# Designing an antibody against a HicA toxin

The target is a type II toxin-antitoxin system HicA family toxin from Campylobacter concisus.

Target (residues unprefixed): MPYEDRVDKLVKKIRKSIKNVRFDDLKKILEAIGYDCIKRNTGSHHTFRKEGHLPLVIPKANPVNPAYVRIVLEVYDNHTSL

Starting Fv (heavy chain H:, light chain L:, each numbered sequentially): VH: QVQLVQSGAEVKKPGSSVKVSCKASGGTFRNYTYSWVRQAPGQGLEWMGSIRPRYGTTNYAQKFQGRVTITADESTSTAYMELSSLRSEDTAVYYCARIYIAALLHWGQGTLVTVSS VL: DIQMTQSPSSVSASVGDRVTITCRASQGSDIFVNWYQQKPGKAPKLLIYAASNLLSGVPSRFSGSGSGTDFTLTISSLQPEDFATYYCQQDDKPITFGQGTKVEIK

Backbone model:
């Protein structure tokens, strides 16, 4: 499936249940809307940056705290043209 | 730049309704969630409700359920908040704000609504 | 609904003092807190989002921390322009605010 189609389905799945979401799923969503994941030298936290937007700092955990999931879903909605 | 411009101050009688507008510019209107927050004189901030124009979905604070109606018009990029059955304790500044990264980043200038007989 | 209890209600402090404001959520470990500054006659301004992230342009003397139910805003060295009321806000549905902390400069 095209990458865009896969991310849209992933987003729809996550909206139904925000508990038990994997870090890599959030990473895929953010990268699909143009964020770059910036490695940290020592931490479990990853910084996602996009020019003109506030950065997101998300711990690499499975599952991710639902508060981060809510943030990513809102940011996704901010960037979609649909 | 993102700008939220609200309608002007209003003086209302008890039992009437008020409808405040919030015109958004900058960005794609339907892509954001808009919240309404009020502040009575000398008091704190009180969230009233929100709307997602893309989905037409609303959420209301329990305190205002049944009295508040939040709507959006995509053609004019304008959100609205209507509060009915006004009482003197509804005298407040009413703000619209746009959510970004789960925070209220952009705020309108506020609209004073005074409820008096 | 999650209630946010903010303390203190007010603080009188001198320029250069360290000021600490706390917010406690009535329940939940799945929330973050945003912090706002409000000056008289103005709309609130976001300072800190998602507990600890400083908004661009906010001075580094402001910091946020906390998780679970306990959250803190710290001003490490109070300046005259920091005279304002500060609010915490939790980001779950429904959104709720703390009652505010008024910071007064002696």
């Amino acid at each position: 499936m095209p990458y865009e189609d896969r991310v849209d389905k992933l987003v729809k799945k996550i909206r139904k249940s925000i508990k038990n979401v994997r870090f890599d799923d959030l990473k895929k969503i953010l990268e699909a809307i143009g964020y770059d994941c910036i490695k940290r030298n020592t931490g479990s936290h990853h910084t996602f940056r996009k020019e003109g937007h506030l950065p997101l700092v998300i711990p690499k955990a499975n599952p991710v705290n639902p508060a981060y999931v809510r943030i990513v879903l809102e940011v996704y909605d901010n960037h979609t043209s649909l | 730049q993102v700008q939220l411009v609200q309608s002007g101050a209003e003086v209302k009688k008890p039992g009437s309704s008020v409808k405040v507008s919030c015109k958004a510019s900058g960005g794609t209107f339907r892509n954001y969630t808009y919240s309404w927050v009020r502040q009575a004189p000398g008091q704190g901030l009180e969230w009233m409700g929100s709307i997602r124009p893309r989905y037409g979905t609303t959420n209301y604070a329990q305190k205002f359920q049944g009295r508040v109606t939040i709507t959006a018009d995509e053609s004019t990029s304008t959100a609205y908040m209507e509060l009915s059955s006004l009482r003197s304790e509804d005298t407040a500044v009413y703000y619209c704000a746009r959510i970004y990264i789960a925070a209220l980043l952009h705020w309108g200038q506020g609209t004073l609504v005074t409820v008096s007989s | 609904d999650i209630q946010m209890t903010q303390s203190p209600s007010s603080v009188s402090a001198s320029v250069g003092d360290r000021v600490t404001i706390t917010c406690r959520a009535s329940q939940g470990s799945d929330i973050f807190v945003n912090w706002y500054q409000q000056k008289p006659g103005k709309a609130p301004k976001l300072l800190i989002y998602a507990a600890s992230n400083l908004l661009s342009g906010v001075p580094s003397r402001f910091s946020g921390s906390g998780s679970g139910t306990d959250f803190t805003l710290t001003i490490s060295s109070l300046q005259p322009e920091d005279f304002a009321t500060y609010y915490c806000q939790q980001d779950d549905k429904p959104i709720t605010f703390g009652q505010g902390t008024k910071v007064e400069i002696k």

All structures and outcomes here are computed predictions, not laboratory measurements.

## The loops facing target residues P66 to T80

Q: H:Y32 in CDR-H1 rests against target N78, and H:A102 in CDR-H3 against I71. What do H:Y32W and H:A102E do?

A: They give a predicted loss, so the starting design remains the incumbent, the best so far and the basis for the next trial. The tryptophan still meets N78. The glutamate reaches R70 and I71 but lies near E74, where like charges probably repel.

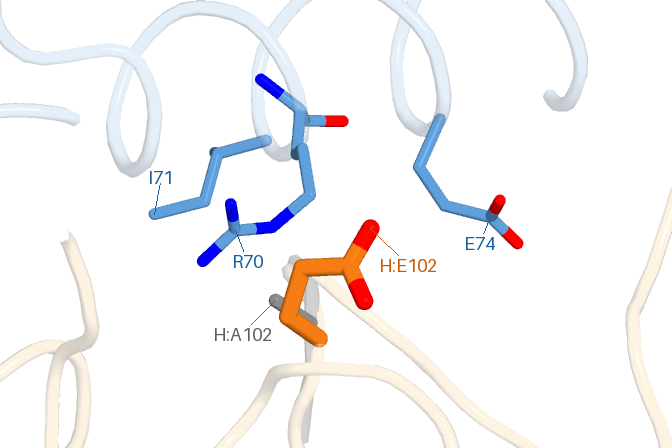
H:A102E beside target R70, I71 and E74, with the old side chain gray, the new one orange and target residues blue. The close-ups each come from a single predicted structure, whose polar contacts are dashed; the discussion ignores those that don't recur across predictions.

Q: In CDR-L1, L:D30 touches P66 and hydrogen-bonds to R70 through its backbone, while L:D92 lies against R70 and forms a salt bridge with it. How do L:D30K and L:D92I fare?

A: The predicted loss is large, with no reliable binding pose. Removing two acids and adding a lysine plausibly makes this loop a poor match for the positive R70.

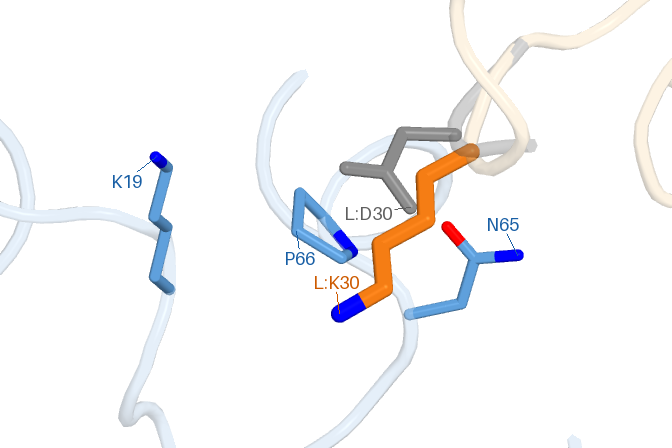
L:D30K with target K19, N65 and P66.

Q: H:N31 and H:Y32 both contact N78, and H:N31 also hydrogen-bonds to the backbone of N78 and T80. What comes of H:N31I with H:Y32W?

A: A predicted loss. Both residues still touch N78, and the bond from the binder's backbone survives, but isoleucine cannot make asparagine's side-chain bonds. That may be the cost, although H:Y32W is also a suspect.

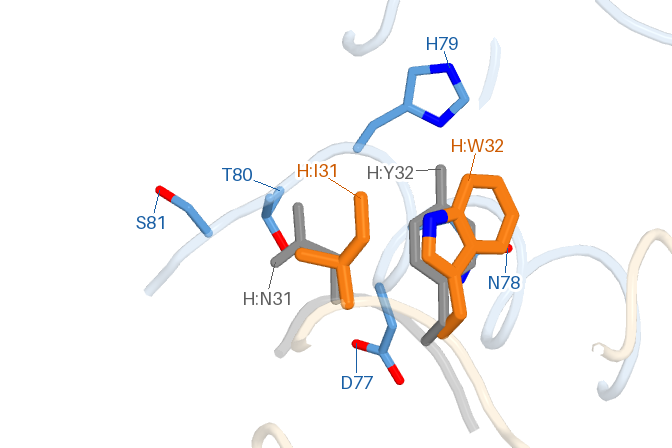
H:N31I and H:Y32W along target D77 to S81.

## The light chain beside target L54 and P55

Q: H:Y55 in CDR-H2 grazes R15 and D77. The framework residue L:Y49 leans on L54 and hydrogen-bonds to the P55 backbone. What happens with H:Y55F and L:Y49F?

A: A large predicted loss follows, and the antibody cannot be placed with confidence. Each mutation removes only a hydroxyl, and the one bonded to P55 seems likelier to matter.

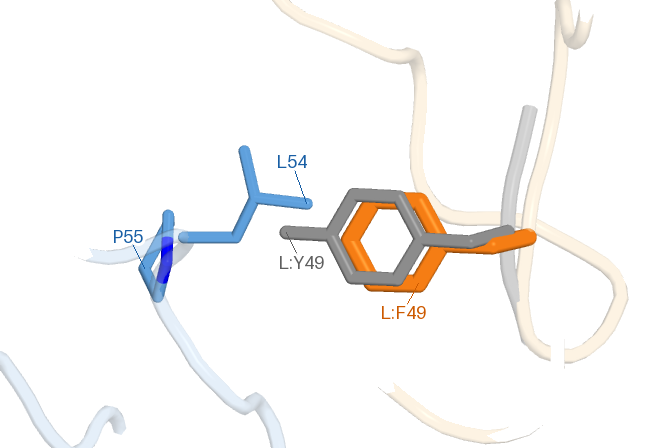
L:Y49F with target L54 and P55.

Q: H:I99 in CDR-H3 sits against E74. What if H:I99M accompanies L:Y49R, at the L54 and P55 contact?

A: This too is a large predicted loss, without a dependable pose. A charged arginine may suit the nonpolar L54 poorly, though the methionine could contribute.

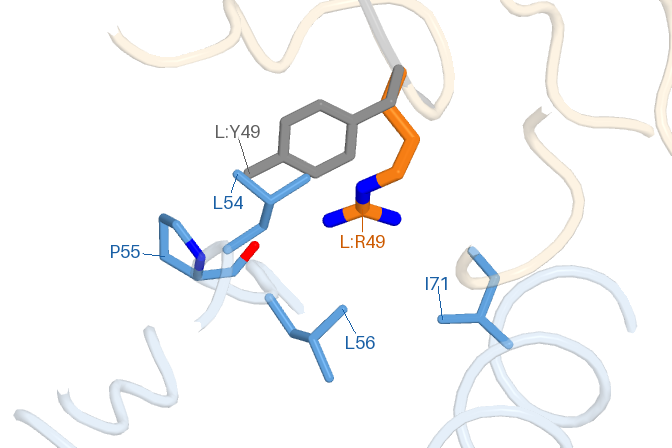
L:Y49R overlaid on the incumbent's pose, with target L54, P55, L56 and I71.

Q: L:N53 in CDR-L2 only brushes V57. How does L:N53F do alongside L:Y49F, which removes the hydroxyl facing P55?

A: The pair brings a large predicted loss and an uncertain pose. L:Y49F has now fared badly with different partners, strengthening the case for that hydroxyl.

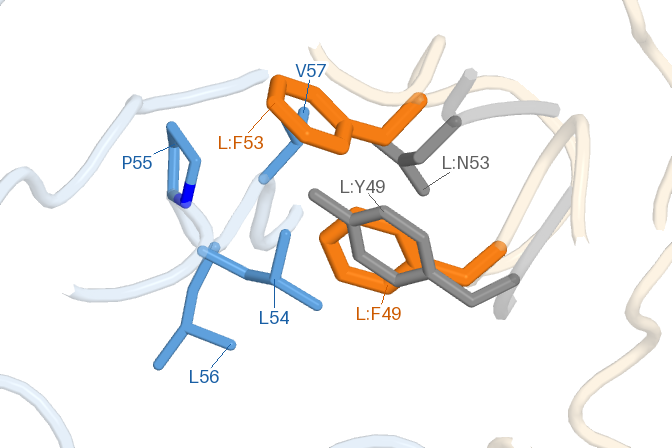
L:Y49F and L:N53F along target L54 to V57.

Q: What about H:I99V, shortening the side chain against E74, with L:Y49K, replacing the ring against L54?

A: Again the predicted loss is large, and no convincing complex emerges. Lysine probably cannot reproduce tyrosine's combination of a flat surface and a well-placed hydrogen bond.

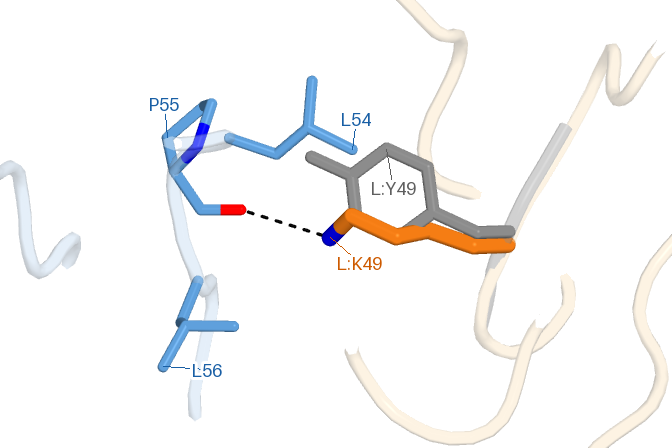
L:Y49K with target L54, P55 and L56.

Q: L:D30 contacts P66 and R70, and L:Y49 contacts L54 and P55. How do the nonpolar replacements L:D30I and L:Y49L compare?

A: They produce a large predicted loss and leave the pose unresolved. Hydrophobicity alone seems insufficient to replace L:Y49, although each of its replacements comes with a second mutation.

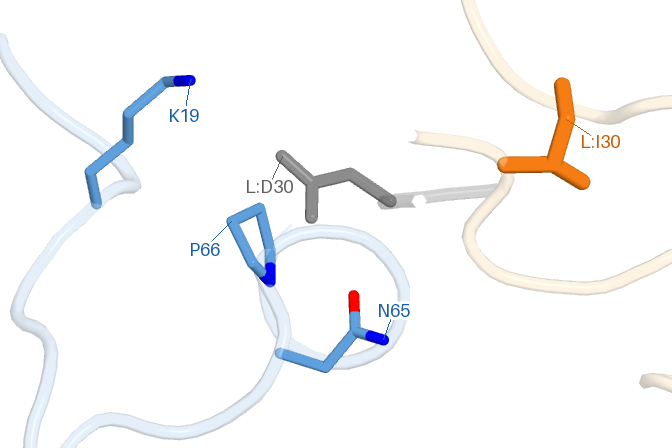
L:D30I overlaid on the incumbent's pose, with target K19, N65 and P66.

## Around the target's leucine patch and C-terminal end

Q: H:I101 in CDR-H3 nestles against L54 and L56, while H:Y55 skims R15 and D77. What do H:I101V and H:Y55R change?

A: The prediction is essentially level, and neither is kept. Valine preserves the leucine contacts and adds a bond from its backbone to E74, while the arginine finds no steady partner. A smaller branched residue appears tolerable here.

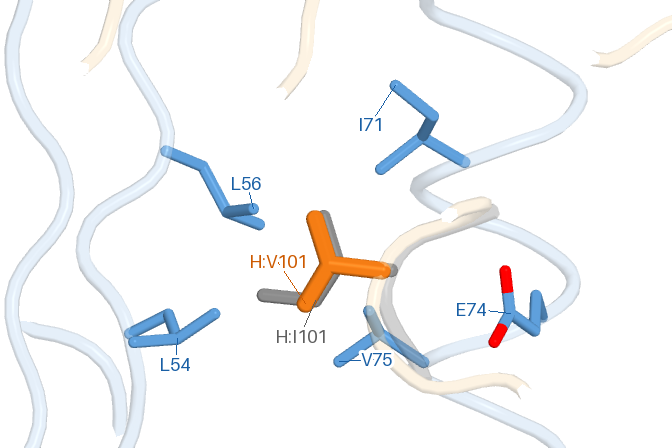
H:I101V among target L54, L56, I71, E74 and V75.

Q: H:R30 in CDR-H1 hydrogen-bonds to the L82 backbone, and H:L105 in CDR-H3 lightly touches L54. Where do H:R30N and H:L105K lead?

A: To a large predicted loss, with no trustworthy pose. A charge beside the leucine patch may be responsible, or asparagine may be too short to reach L82.

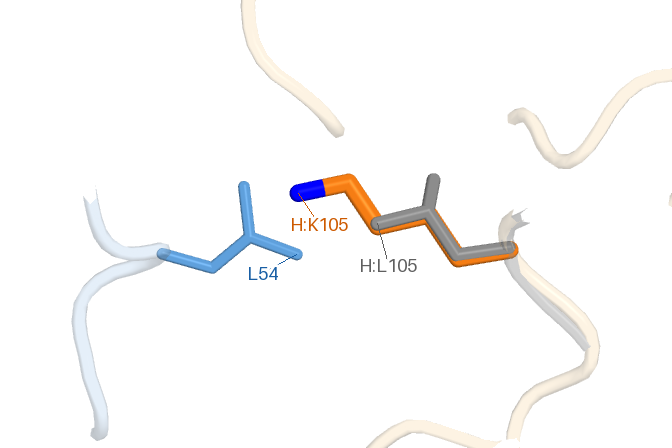
H:L105K overlaid on the incumbent's pose, with target L54.

Q: H:R54 in CDR-H2 bonds to the backbone of T80 and L82 and lies against L82. L:D30 meets P66 and R70. What is the effect of H:R54I with L:D30N?

A: It is a predicted tie, so the incumbent stays. Isoleucine touches L82 without the hydrogen bonds, and asparagine keeps the aspartate's contacts. New contacts elsewhere, including H:I101 against I71, may compensate.

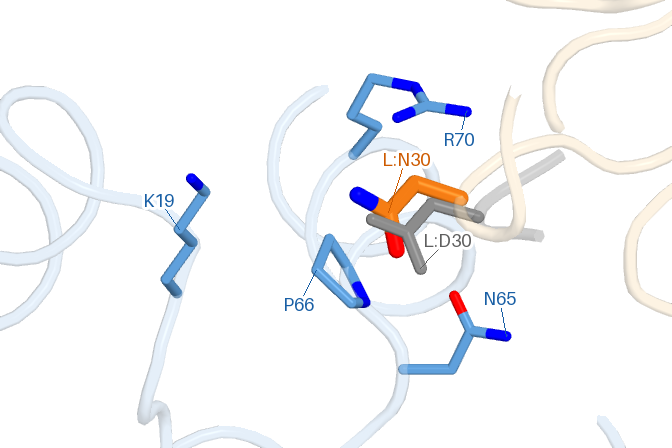
L:D30N with target K19, N65, P66 and R70.

Q: H:R52 in CDR-H2 forms salt bridges with E74 and D77 but sits near the positive R15. L:L55 in CDR-L2 touches L54. How do H:R52Y and L:L55F perform?

A: The result is a predicted loss. Phenylalanine maintains the L54 contact, but tyrosine scarcely reaches D77, making the missing salt bridges the likely cause.

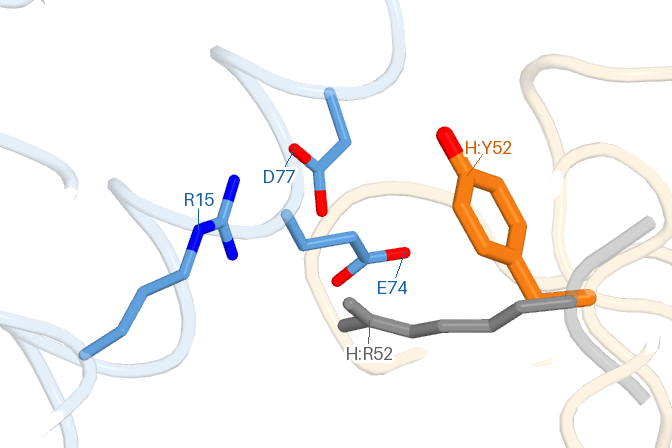
H:R52Y with target R15, E74 and D77.

Q: H:T33 in CDR-H1 hydrogen-bonds to E74, and H:I101 covers L54 and L56. What follows from H:T33V and H:I101L?

A: Another predicted loss. Valine, lacking a hydroxyl, loses steady contact, while leucine trades L56 for I71 and bonds to E74 through its backbone. Some hydrogen bonds from H:R30 and H:N31 also vanish, suggesting that CDR-H1 sits less well.

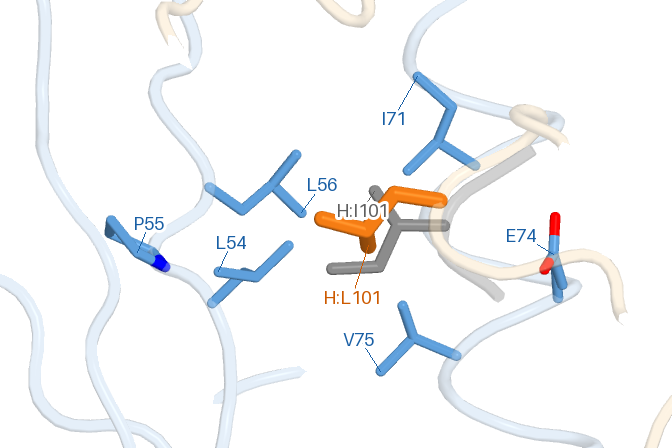
H:I101L among target L54, L56, I71 and E74.

Q: L:N53 is just within reach of V57, and L:L55 rests on L54. What do L:N53D and L:L55M bring?

A: They bring a large predicted loss and no credible pose. The modest original contacts do not explain so big an effect.

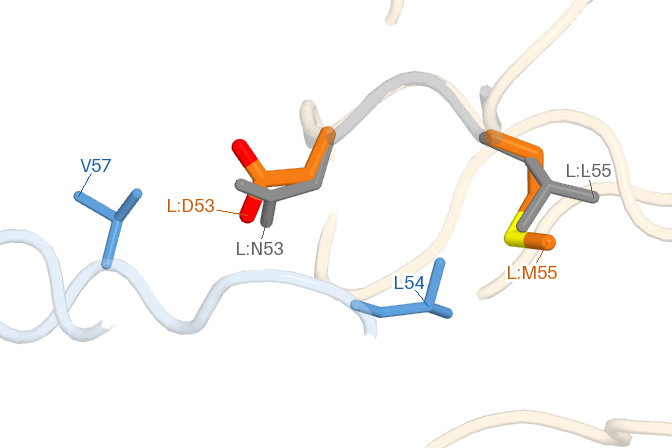
L:N53D and L:L55M overlaid on the incumbent's pose, with target L54 and V57.

## Along the target's C-terminal helix and tail

Q: H:R52 pairs with E74 and D77 close to R15, and H:A102 touches I71. What happens with H:R52K and H:A102L?

A: A predicted gain makes this the new incumbent. Lysine keeps the salt bridges without the close approach to R15, and leucine spreads across R70, I71 and E74. Less repulsion and fuller packing could both help, but the trial cannot separate them.

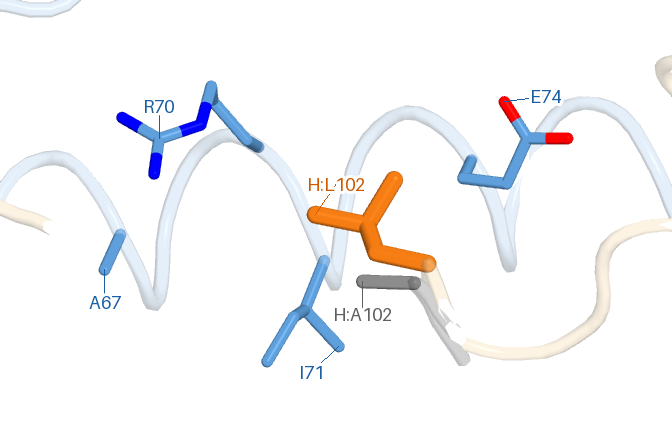
H:A102L with target A67, R70, I71 and E74.

Q: H:T28 in CDR-H1 has no steady target contact, and H:R54 now lies against T80 and L82. How do H:T28I and H:R54K fare?

A: Both are carried forward after a predicted gain. The lysine forms a salt bridge with D77, hydrogen-bonds to T80 and the backbone of D77 and T80, and touches S81 and L82. Isoleucine merely brushes S81, so lysine looks the likelier contributor, though it is not tested alone.

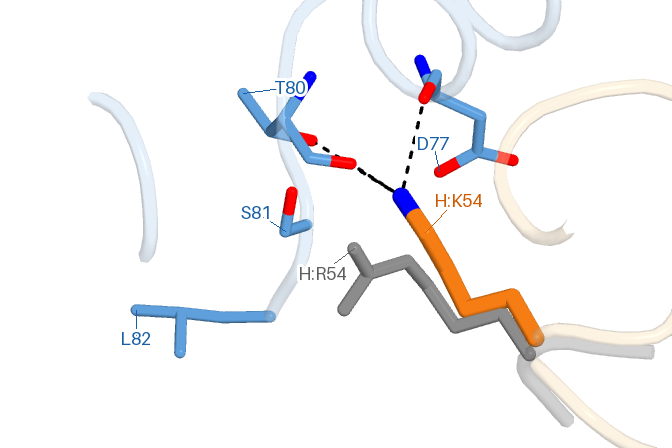
H:R54K with target D77, T80, S81 and L82.

Q: In this incumbent, H:Y100 in CDR-H3 hydrogen-bonds to target Y35 and leans on L54, while L:D30 still meets P66 and R70. What comes of H:Y100E with L:D30N?

A: The pair yields a predicted gain and joins the incumbent. Glutamate only grazes N78, asparagine preserves the earlier contacts, and H:L105 settles against L54. These contacts do not clearly explain the gain.

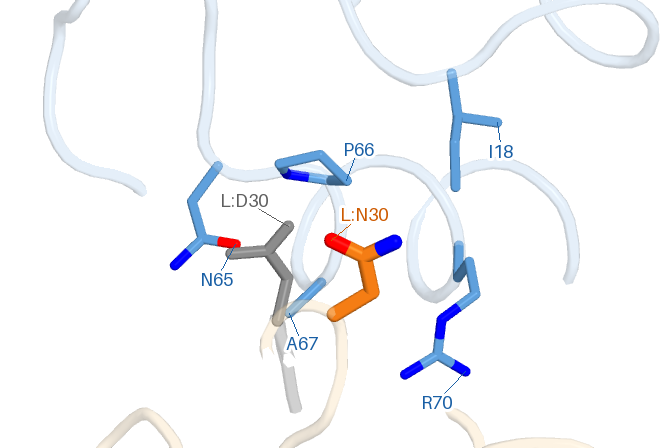
L:D30N with target I18, N65, P66, A67 and R70.

Q: H:T33 hydrogen-bonds to E74, and L:F32 in CDR-L1 covers A67, Y68 and I71. What do H:T33F and L:F32L do?

A: The prediction hardly moves, and the incumbent stands. H:F33 presses against E74 in place of the hydrogen bond, and L:L32 keeps A67 and Y68 but loses I71. That new packing, with added CDR-H2 contacts to N78 and L82, may offset what is lost.

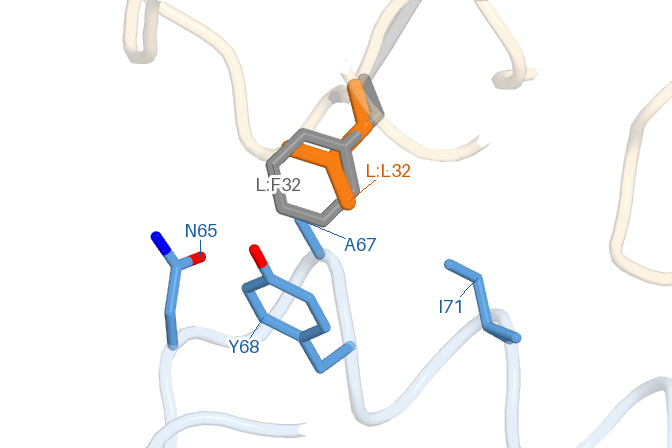
L:F32L with target N65, A67, Y68 and I71.

## The whole interface

The best design carries H:T28I, H:R52K, H:R54K, H:Y100E, H:A102L and L:D30N. It shows a large predicted gain over the start, with a confidently modelled interface.

Its sequence: VH: QVQLVQSGAEVKKPGSSVKVSCKASGGIFRNYTYSWVRQAPGQGLEWMGSIKPKYGTTNYAQKFQGRVTITADESTSTAYMELSSLRSEDTAVYYCARIEILALLHWGQGTLVTVSS VL: DIQMTQSPSSVSASVGDRVTITCRASQGSNIFVNWYQQKPGKAPKLLIYAASNLLSGVPSRFSGSGSGTDFTLTISSLQPEDFATYYCQQDDKPITFGQGTKVEIK

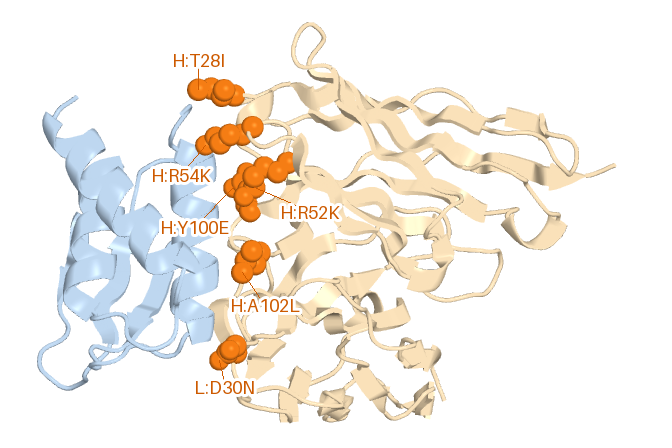
The whole final complex, with the target pale blue, the binder pale orange and side chains that differ from the start as orange spheres.

Along the target's helix, the predictions favor matched charges: lysines at H:52 and H:54 near E74, D77 and the tail's backbone, and aspartates at L:91 and L:92 beside R70. They also favor keeping H:N31 and H:Y32 against N78. At H:33, a side chain that reaches E74 seems useful, whether by hydrogen bonding or packing.

The nonpolar surfaces appear to want leucine at H:102 and a hydrophobic residue at L:32 around I71 and Y68, with isoleucine or valine at H:101 over L54 and L56. H:L105, L:L55 and especially L:Y49, with its bond to the P55 backbone, complete the cover around L54.

The predictions argue against replacing L:Y49, putting positive charge beside L54, placing an acid at H:102, removing the positive charge at H:52, or stripping the acids from L:30 and L:92 together. Because every trial pairs two mutations, each single-position preference remains an inference.